Engineer: The target is small ribosomal subunit protein uS17 from Acidithiobacillus ferrooxidans: MTEAKNPRSLVGTVVSNLMDKSIVVNVERRIQHPLYKKYIRRSKKFHAHDAENICHIGDIVKIEECRPLSKTKSWRLVSVLAEGVIEGDNA

The starting binder is a nanobody: EVQLVESGGGLVQPGGSLTLSCAASGFTISDRYMAWYRQAPGKKRELVAFIEDGFFTQYMDSVKGRFTISRDNAKNSVYLQMNSLRAEDTAVYYCAAYDFSVKENSWGQGTLVTVSS

Computed backbone of the complex, before any changes:
Amino acid sequence: MTEAKNPRSLVGTVVSNLMDKSIVVNVERRIQHPLYKKYIRRSKKFHAHDAENICHIGDIVKIEECRPLSKTKSWRLVSVLAEGVIEGDNA
Amino acid sequence: EVQLVESGGGLVQPGGSLTLSCAASGFTISDRYMAWYRQAPGKKRELVAFIEDGFFTQYMDSVKGRFTISRDNAKNSVYLQMNSLRAEDTAVYYCAAYDFSVKENSWGQGTLVTVSS
């Protein structure tokens, strides 16, 4: 009803999970500088909802745009794409 | 069947370089996010590098500027270029493909990299 029809999604790295049900995700991309024609790195931090507190710092995650959950959170966790550390296994 | 086969590991001196390769069979890597992990003796397996589509890559902090992950969807392969190798880079390196439908990684058998004088 009020959700975006085609929510935008981003992939990034969790850099903070200190707040309950919240993560900060750093999204980095390479863009071509229009004047110098070289690729430069651009990054931006996004605040996202992690309802189950499943993310750890270093995880690669997908987030998507959603209705604002708070003043600073209009993104939510979709999935963990790669865990930064695989728990419980000592090869 | 789904398989990931790593190669290119070996013994190298500090400051040296190696290129790891991961050949996938039984699936098309274009449908998967790909990663390299490593595991040193007595330590947990940790993410080294991640690649989405060729523009989004992420590295653990200790390897940034030294390692480069790449993929070649036409060859169904993933690579890790490792430069300026250090003793702490010694580990078994694993190629991984994450499958969202079953929420599990597919793993290769690993390739040993030893950085030692």
């Amino acid at each position: 009803m009020t959700e975006a029809k085609n929510p935008r999604s981003l992939v990034g790295t969790v850099v903070s999970n200190l707040m309950d049900k919240s993560i900060v995700v750093n999204v980095e991309r390479r863009i071509q500088h229009p004047l110098y024609k070289k690729y430069i790195r651009r990054s931006k931090k996004f605040h996202a909802h992690d309802a189950e507190n499943i993310c750890h710092i270093g995880d690669i995650v997908k987030i998507e745009e959603c209705r604002p959950l708070s003043k600073t959170k209009s993104w939510r966790l979709v999935s963990v794409l790669a865990e930064g550390v695989i728990e419980g296994d000592n090869a | 069947e789904v398989q990931l086969v790593e190669s290119g590991g070996g013994l190298v001196q500090p400051g040296g370089s190696l290129t790891l390769s991961c050949a996938a069979s039984g699936f098309t890597i274009s449908d998967r996010y790909m990663a390299w992990y490593r595991q040193a003796p007595g330590k947990k397996r940790e993410l080294v590098a991640f690649i989405e589509d060729g523009f989004f890559t992420q590295y653990m902090d200790s390897v940034k500027g030294r390692f480069t992950i790449s993929r070649d969807n036409a060859k169904n392969s993933v690579y890790l270029q490792m430069n300026s190798l250090r003793a702490e880079d010694t580990a078994v390196y694993y190629c991984a493909a994450y499958d969202f439908s079953v929420k599990e990684n597919s793993w290769g058998q690993g390739t040993l990299v030893t950085v030692s004088s």

Where do they meet?

Analyst: On the target's strands and C-terminal tail. All complexes here are modelled, so structures and binding outcomes are predictions, not measurements. Numbering is sequential along each chain, not by an antibody scheme.

The binder's CDR loops cover target V11, I60, L81 and A82. Its framework residues Y37, R45 and L47 hydrogen-bond to the tail's backbone. Each mutant is compared with the baseline, the best design so far.

Engineer: What do the binder replacements Y33→V, F55→L and Y98→I do?

Analyst: Predicted binding is greatly reduced. In the baseline, Y33 in CDR1 rests against target L81, F55 in CDR2 grazes target Y39, and Y98 in CDR3 grazes target V80 and L81. The mutant has no reliable pose, and blame cannot be divided.

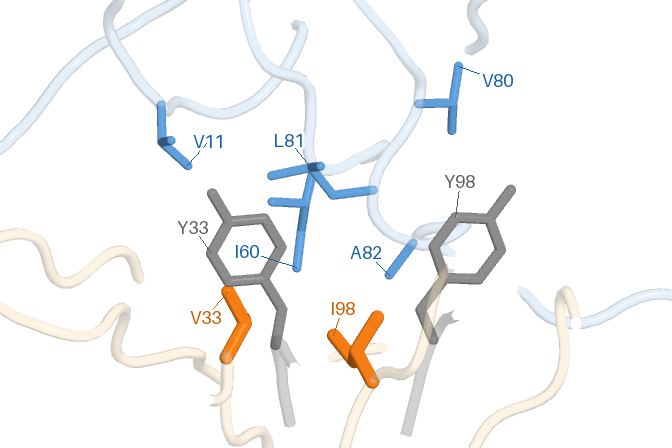
Y98→I and Y33→V near target V80 and L81, with old side chains gray, new ones orange and target residues blue. These views use one predicted model apiece and draw its polar contacts as dashes; the text goes by what most predictions agree on, which may be fewer bonds.

Engineer: And Y33→R alone?

Analyst: Computed binding goes down sharply, and the binder cannot be placed confidently. A charged, flexible side chain probably substitutes poorly for a ring against target L81.

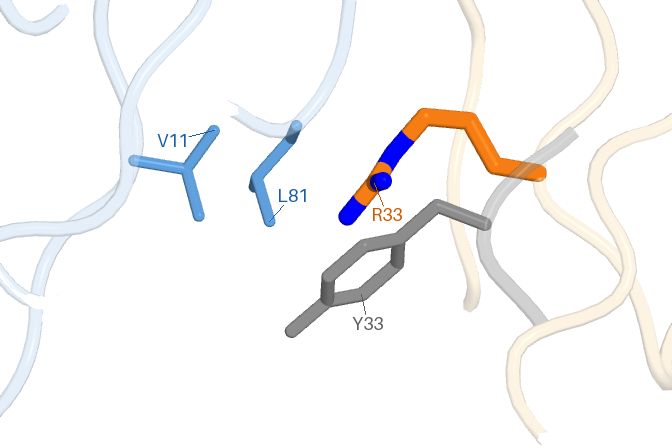
Y33→R beside target V11 and L81.

Engineer: What about Q58→S in CDR2?

Analyst: Predicted binding is essentially unchanged. Serine keeps glutamine's hydrogen bond to target T13 but loses its packing against I60, which appears dispensable here.

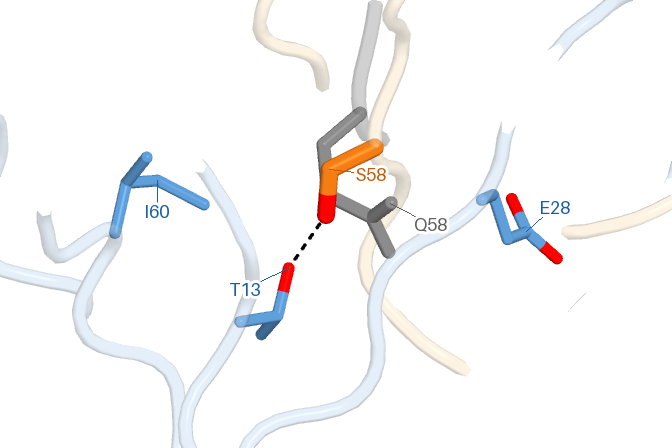
Q58→S with target T13, E28 and I60.

Engineer: F50→E, F55→Y and F56→N, all in CDR2?

Analyst: The modelled interface deteriorates severely, leaving no dependable pose. Binder F50 normally covers target I60, L81 and A82, while F56 covers V11. Burying a charge on that hydrophobic patch is plausibly costly, though this mutant doesn't isolate it.

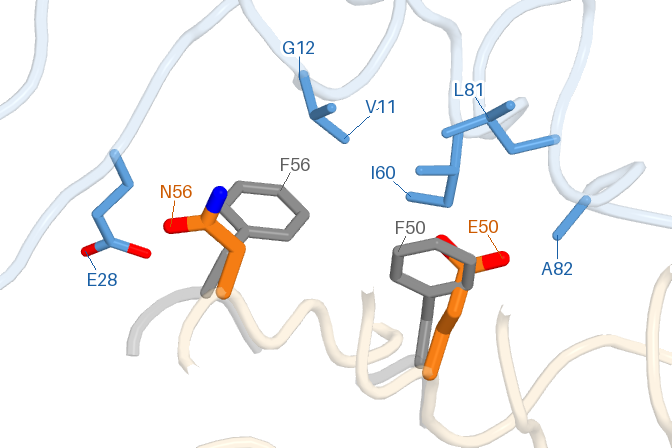
F50→E and F56→N, overlaid on the baseline pose, near target V11, I60 and L81.

Engineer: How does Y33→W fare?

Analyst: Predicted affinity is far lower, with no trustworthy pose. Aromatic character alone seems insufficient against target L81; the larger indole may not fit where tyrosine does.

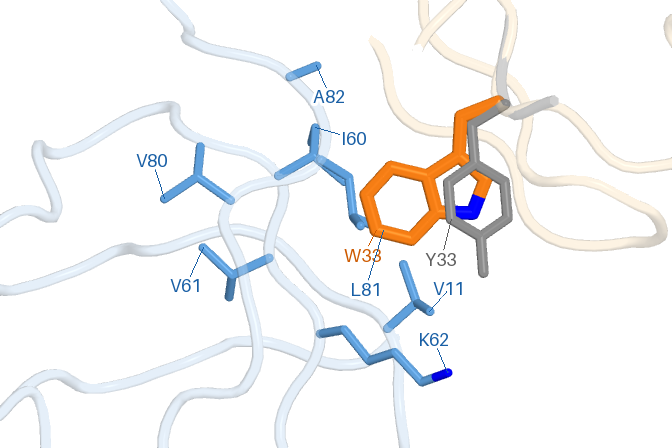
Y33→W, overlaid on the baseline pose, near target I60, K62 and L81.

Engineer: And Y33→W together with F56→R and Y98→M?

Analyst: Computed binding again drops steeply. The original rings meet target L81, V11 and V80, but the new contacts are uncertain. Since tryptophan alone causes a large loss, this says little about its companions.

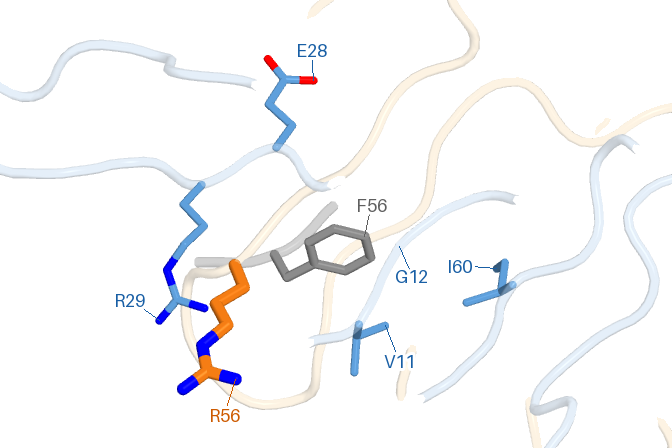
F56→R near target V11, E28 and R29.

Engineer: What does Y33→V do by itself?

Analyst: Predicted binding is reduced, though less drastically than with arginine or tryptophan. The pose is again uncertain. Valine is hydrophobic, but probably too short to reproduce tyrosine's contact with target L81.

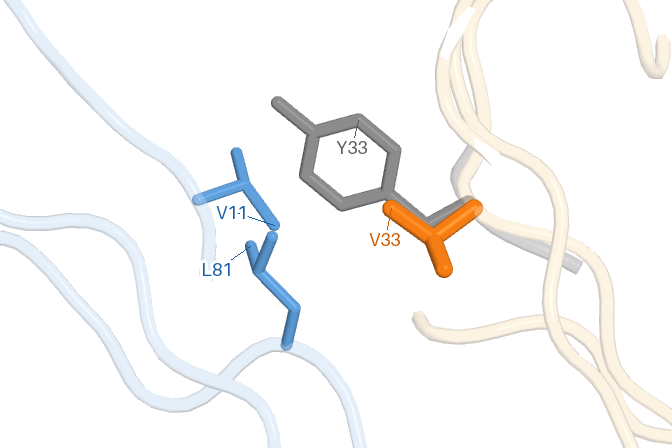
Y33→V beside target V11 and L81.

Engineer: Y98→N?

Analyst: Predicted affinity stays about level. Tyrosine only brushes target V80 and L81, and asparagine still brushes L81, so the ring seems to contribute little in this baseline.

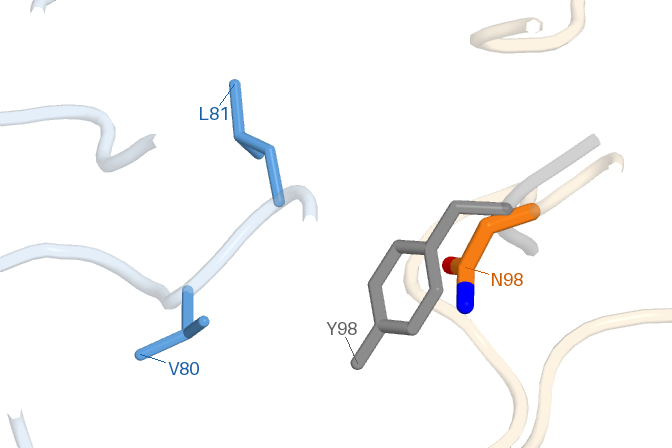
Y98→N beside target V80 and L81.

Engineer: How about F50→Y, F55→Y and Y98→W?

Analyst: The modelled interface deteriorates badly, and no pose is credible, although all three remain aromatic. Binder F55 and Y98 make only glancing contacts, so suspicion falls on the new hydroxyl at position 50, facing target I60, L81 and A82. This mutant alone cannot confirm that.

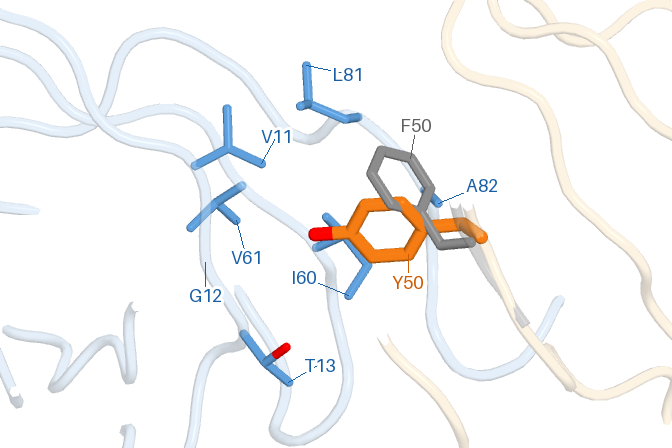
F50→Y, overlaid on the baseline pose, among target I60, L81 and A82.

Engineer: T57→R, Y98→V and N105→T?

Analyst: Computed binding hardly moves. In CDR2, T57 skims target E28, whereas arginine sits near the like-charged target R30, with no evident net penalty. Valine at 98 lightly touches target L81, and position 105 has no lasting contact either way.

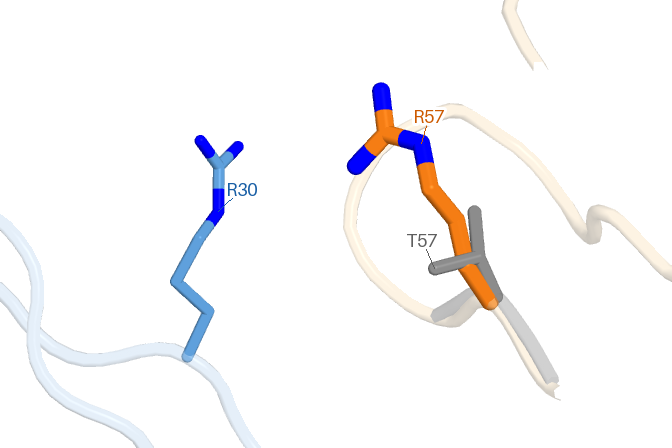
T57→R near target R30.

Engineer: What happens with Y33→V, F50→M and T57→K?

Analyst: Predicted affinity is much lower, and the binder's placement is unresolved. Two rings that meet target L81 disappear together. The loss exceeds that of Y33→V alone, suggesting that methionine, lysine or both add to the cost.

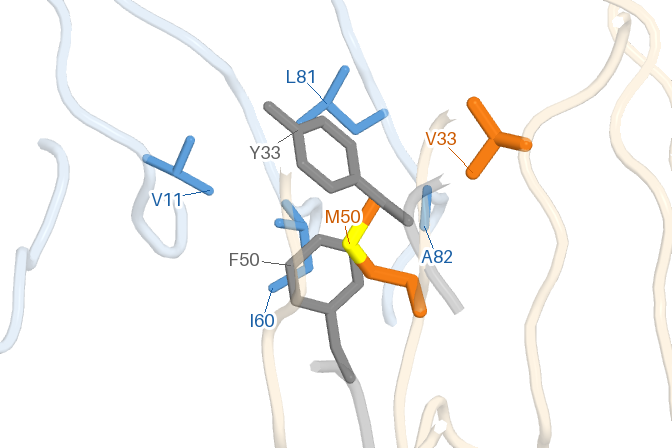
F50→M and Y33→V near target I60, L81 and A82.

Engineer: N105→F in CDR3?

Analyst: Predicted binding is about the same. Phenylalanine reaches target A82, where asparagine has no steady partner, but the extra contact brings no clear benefit. The starting design remains the baseline.

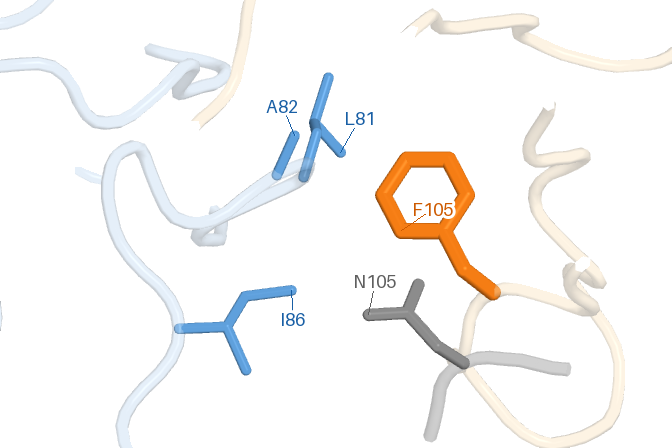
N105→F with target L81, A82 and I86.

Engineer: F55→G, F56→Y and Q58→T?

Analyst: The modelled interface improves, and this mutant becomes the baseline. Position 56 trades packing against target V11 for hydrogen bonds to the side chain and backbone of target E28. Threonine at 58 keeps the contact with target I60 but gives up the bond to T13, and glycine drops a faint contact with target Y39. Tyrosine's hydroxyl is a plausible contributor, but no replacement is isolated.

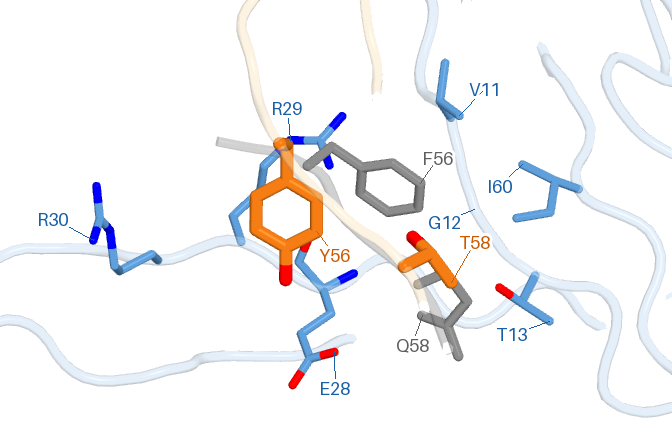
Q58→T and F56→Y near target V11, T13, E28 and I60.

Engineer: What does F100→L in CDR3 do on that baseline?

Analyst: Computed binding goes up, so leucine is carried forward too. Phenylalanine only skims target K62 and L81 in that baseline, while leucine settles against K62, presumably along its hydrocarbon stem. Elsewhere, binder G42 gains a backbone hydrogen bond with target A91, and binder K103 bonds to the backbone of target V78. The smaller side chain may let the binder seat more closely.

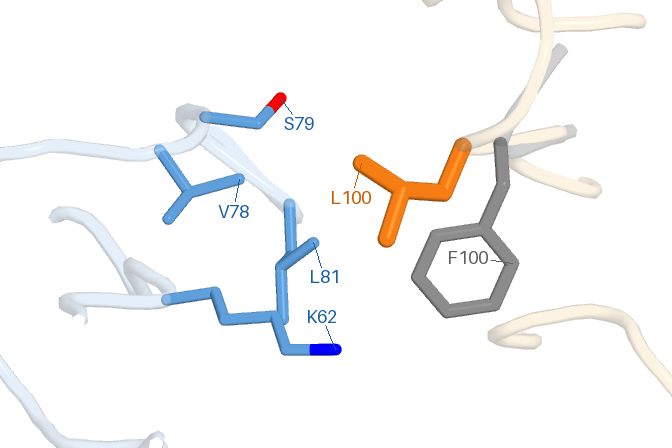
F100→L with target K62, V78 and L81.

Engineer: And F50→Y on its own?

Analyst: Predicted binding is sharply reduced, with no convincing pose. The only addition is a hydroxyl, which suggests that the patch of target I60, L81 and A82 lacks either room or a polar partner for it.

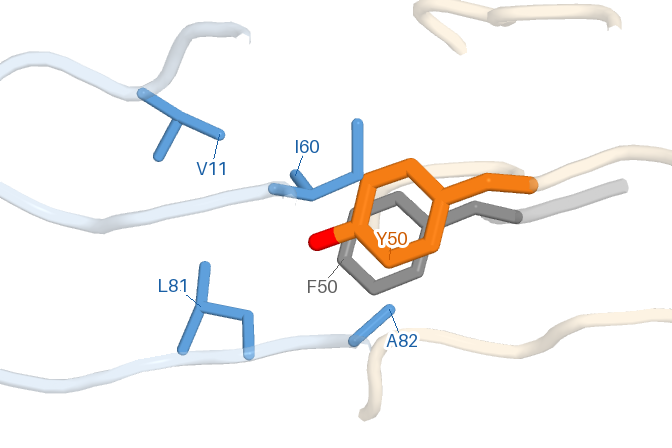
F50→Y facing target I60, L81 and A82.

Engineer: E52→S, T58→Y and K103→E?

Analyst: Predicted affinity is lower. In CDR2, serine loses E52's packing against target V11, although binder Y56 now meets that valine. Glutamate at 103 loses the bond to the backbone of target V78, as expected when a donor becomes an acceptor. Tyrosine at 58 still contacts target I60. Either loss could matter.

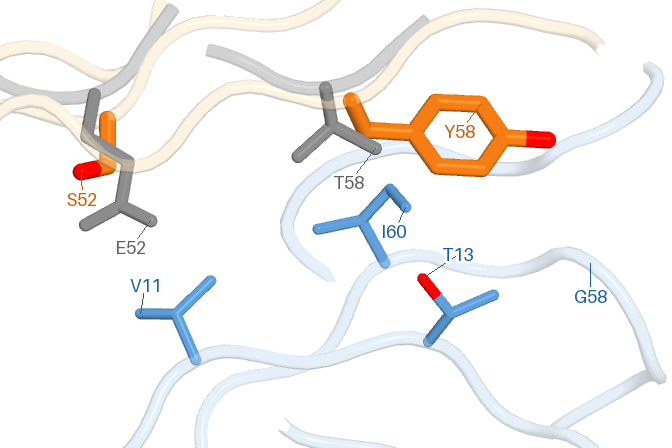
T58→Y and E52→S near target V11, T13 and I60.

Engineer: Y33→H, E52→D and Y56→R?

Analyst: Computed binding goes down a long way. Histidine still lies against target L81, but the shorter aspartate scarcely reaches V11, and position 56 shifts from target E28 to V11. Binder G42 loses its bond with target A91, and binder Y98 loses the bonds it makes in this baseline to target S79 and the V80 backbone. That suggests a broader shift, attributable to no single replacement.

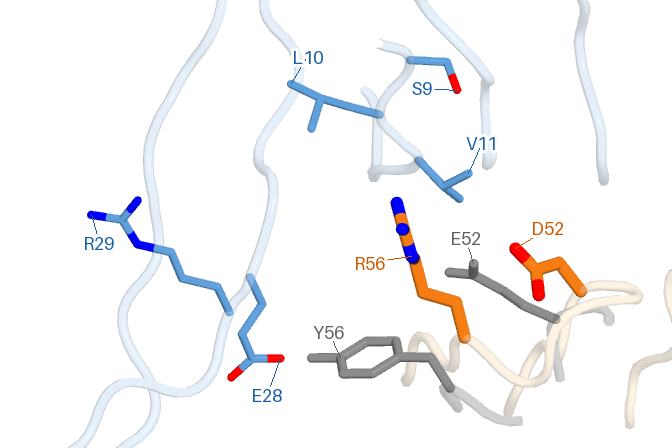
Y56→R and E52→D near target V11, E28 and R29.

Engineer: Which design comes out best overall?

Analyst: The one carrying F55→G, F56→Y, Q58→T and F100→L. Its predicted binding is greatly improved over the start, with moderate confidence in the modelled interface. Its sequence is: EVQLVESGGGLVQPGGSLTLSCAASGFTISDRYMAWYRQAPGKKRELVAFIEDGGYTTYMDSVKGRFTISRDNAKNSVYLQMNSLRAEDTAVYYCAAYDLSVKENSWGQGTLVTVSS

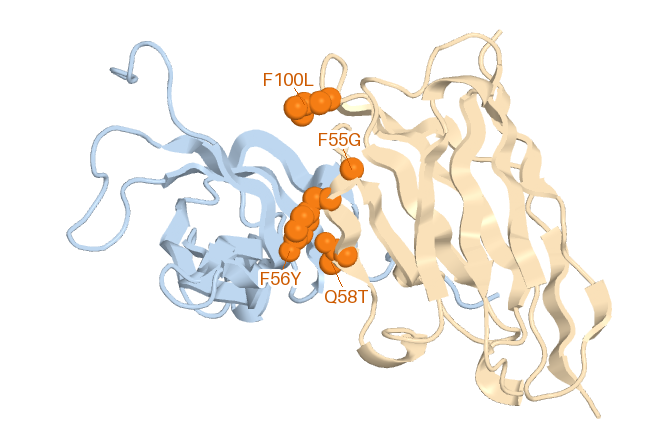
The final complex, with the target pale blue, the binder pale orange and side chains that differ from the start as orange spheres.

Engineer: So what does this target want from a binder?

Analyst: The predictions favor phenylalanine at binder position 50 and tyrosine at 33, over the hydrophobic patch around target L81. Framework residues Y37, R45, L47 and W107 hold the target's tail through backbone hydrogen bonds and packing, especially around I86, although no mutant tests them.

Around that core, they favor leucine at 100 against target K62 and, as a group, glycine at 55, tyrosine at 56 beside target E28 and threonine at 58 on target I60. Binder E52 and K103 seem worth keeping for reach and hydrogen bonding. Positions 57, 98 and 105 tolerate some variation in the starting design, though Y98 forms hydrogen bonds in the final one.

They argue against arginine, tryptophan or valine at 33, and against even one added hydroxyl at 50.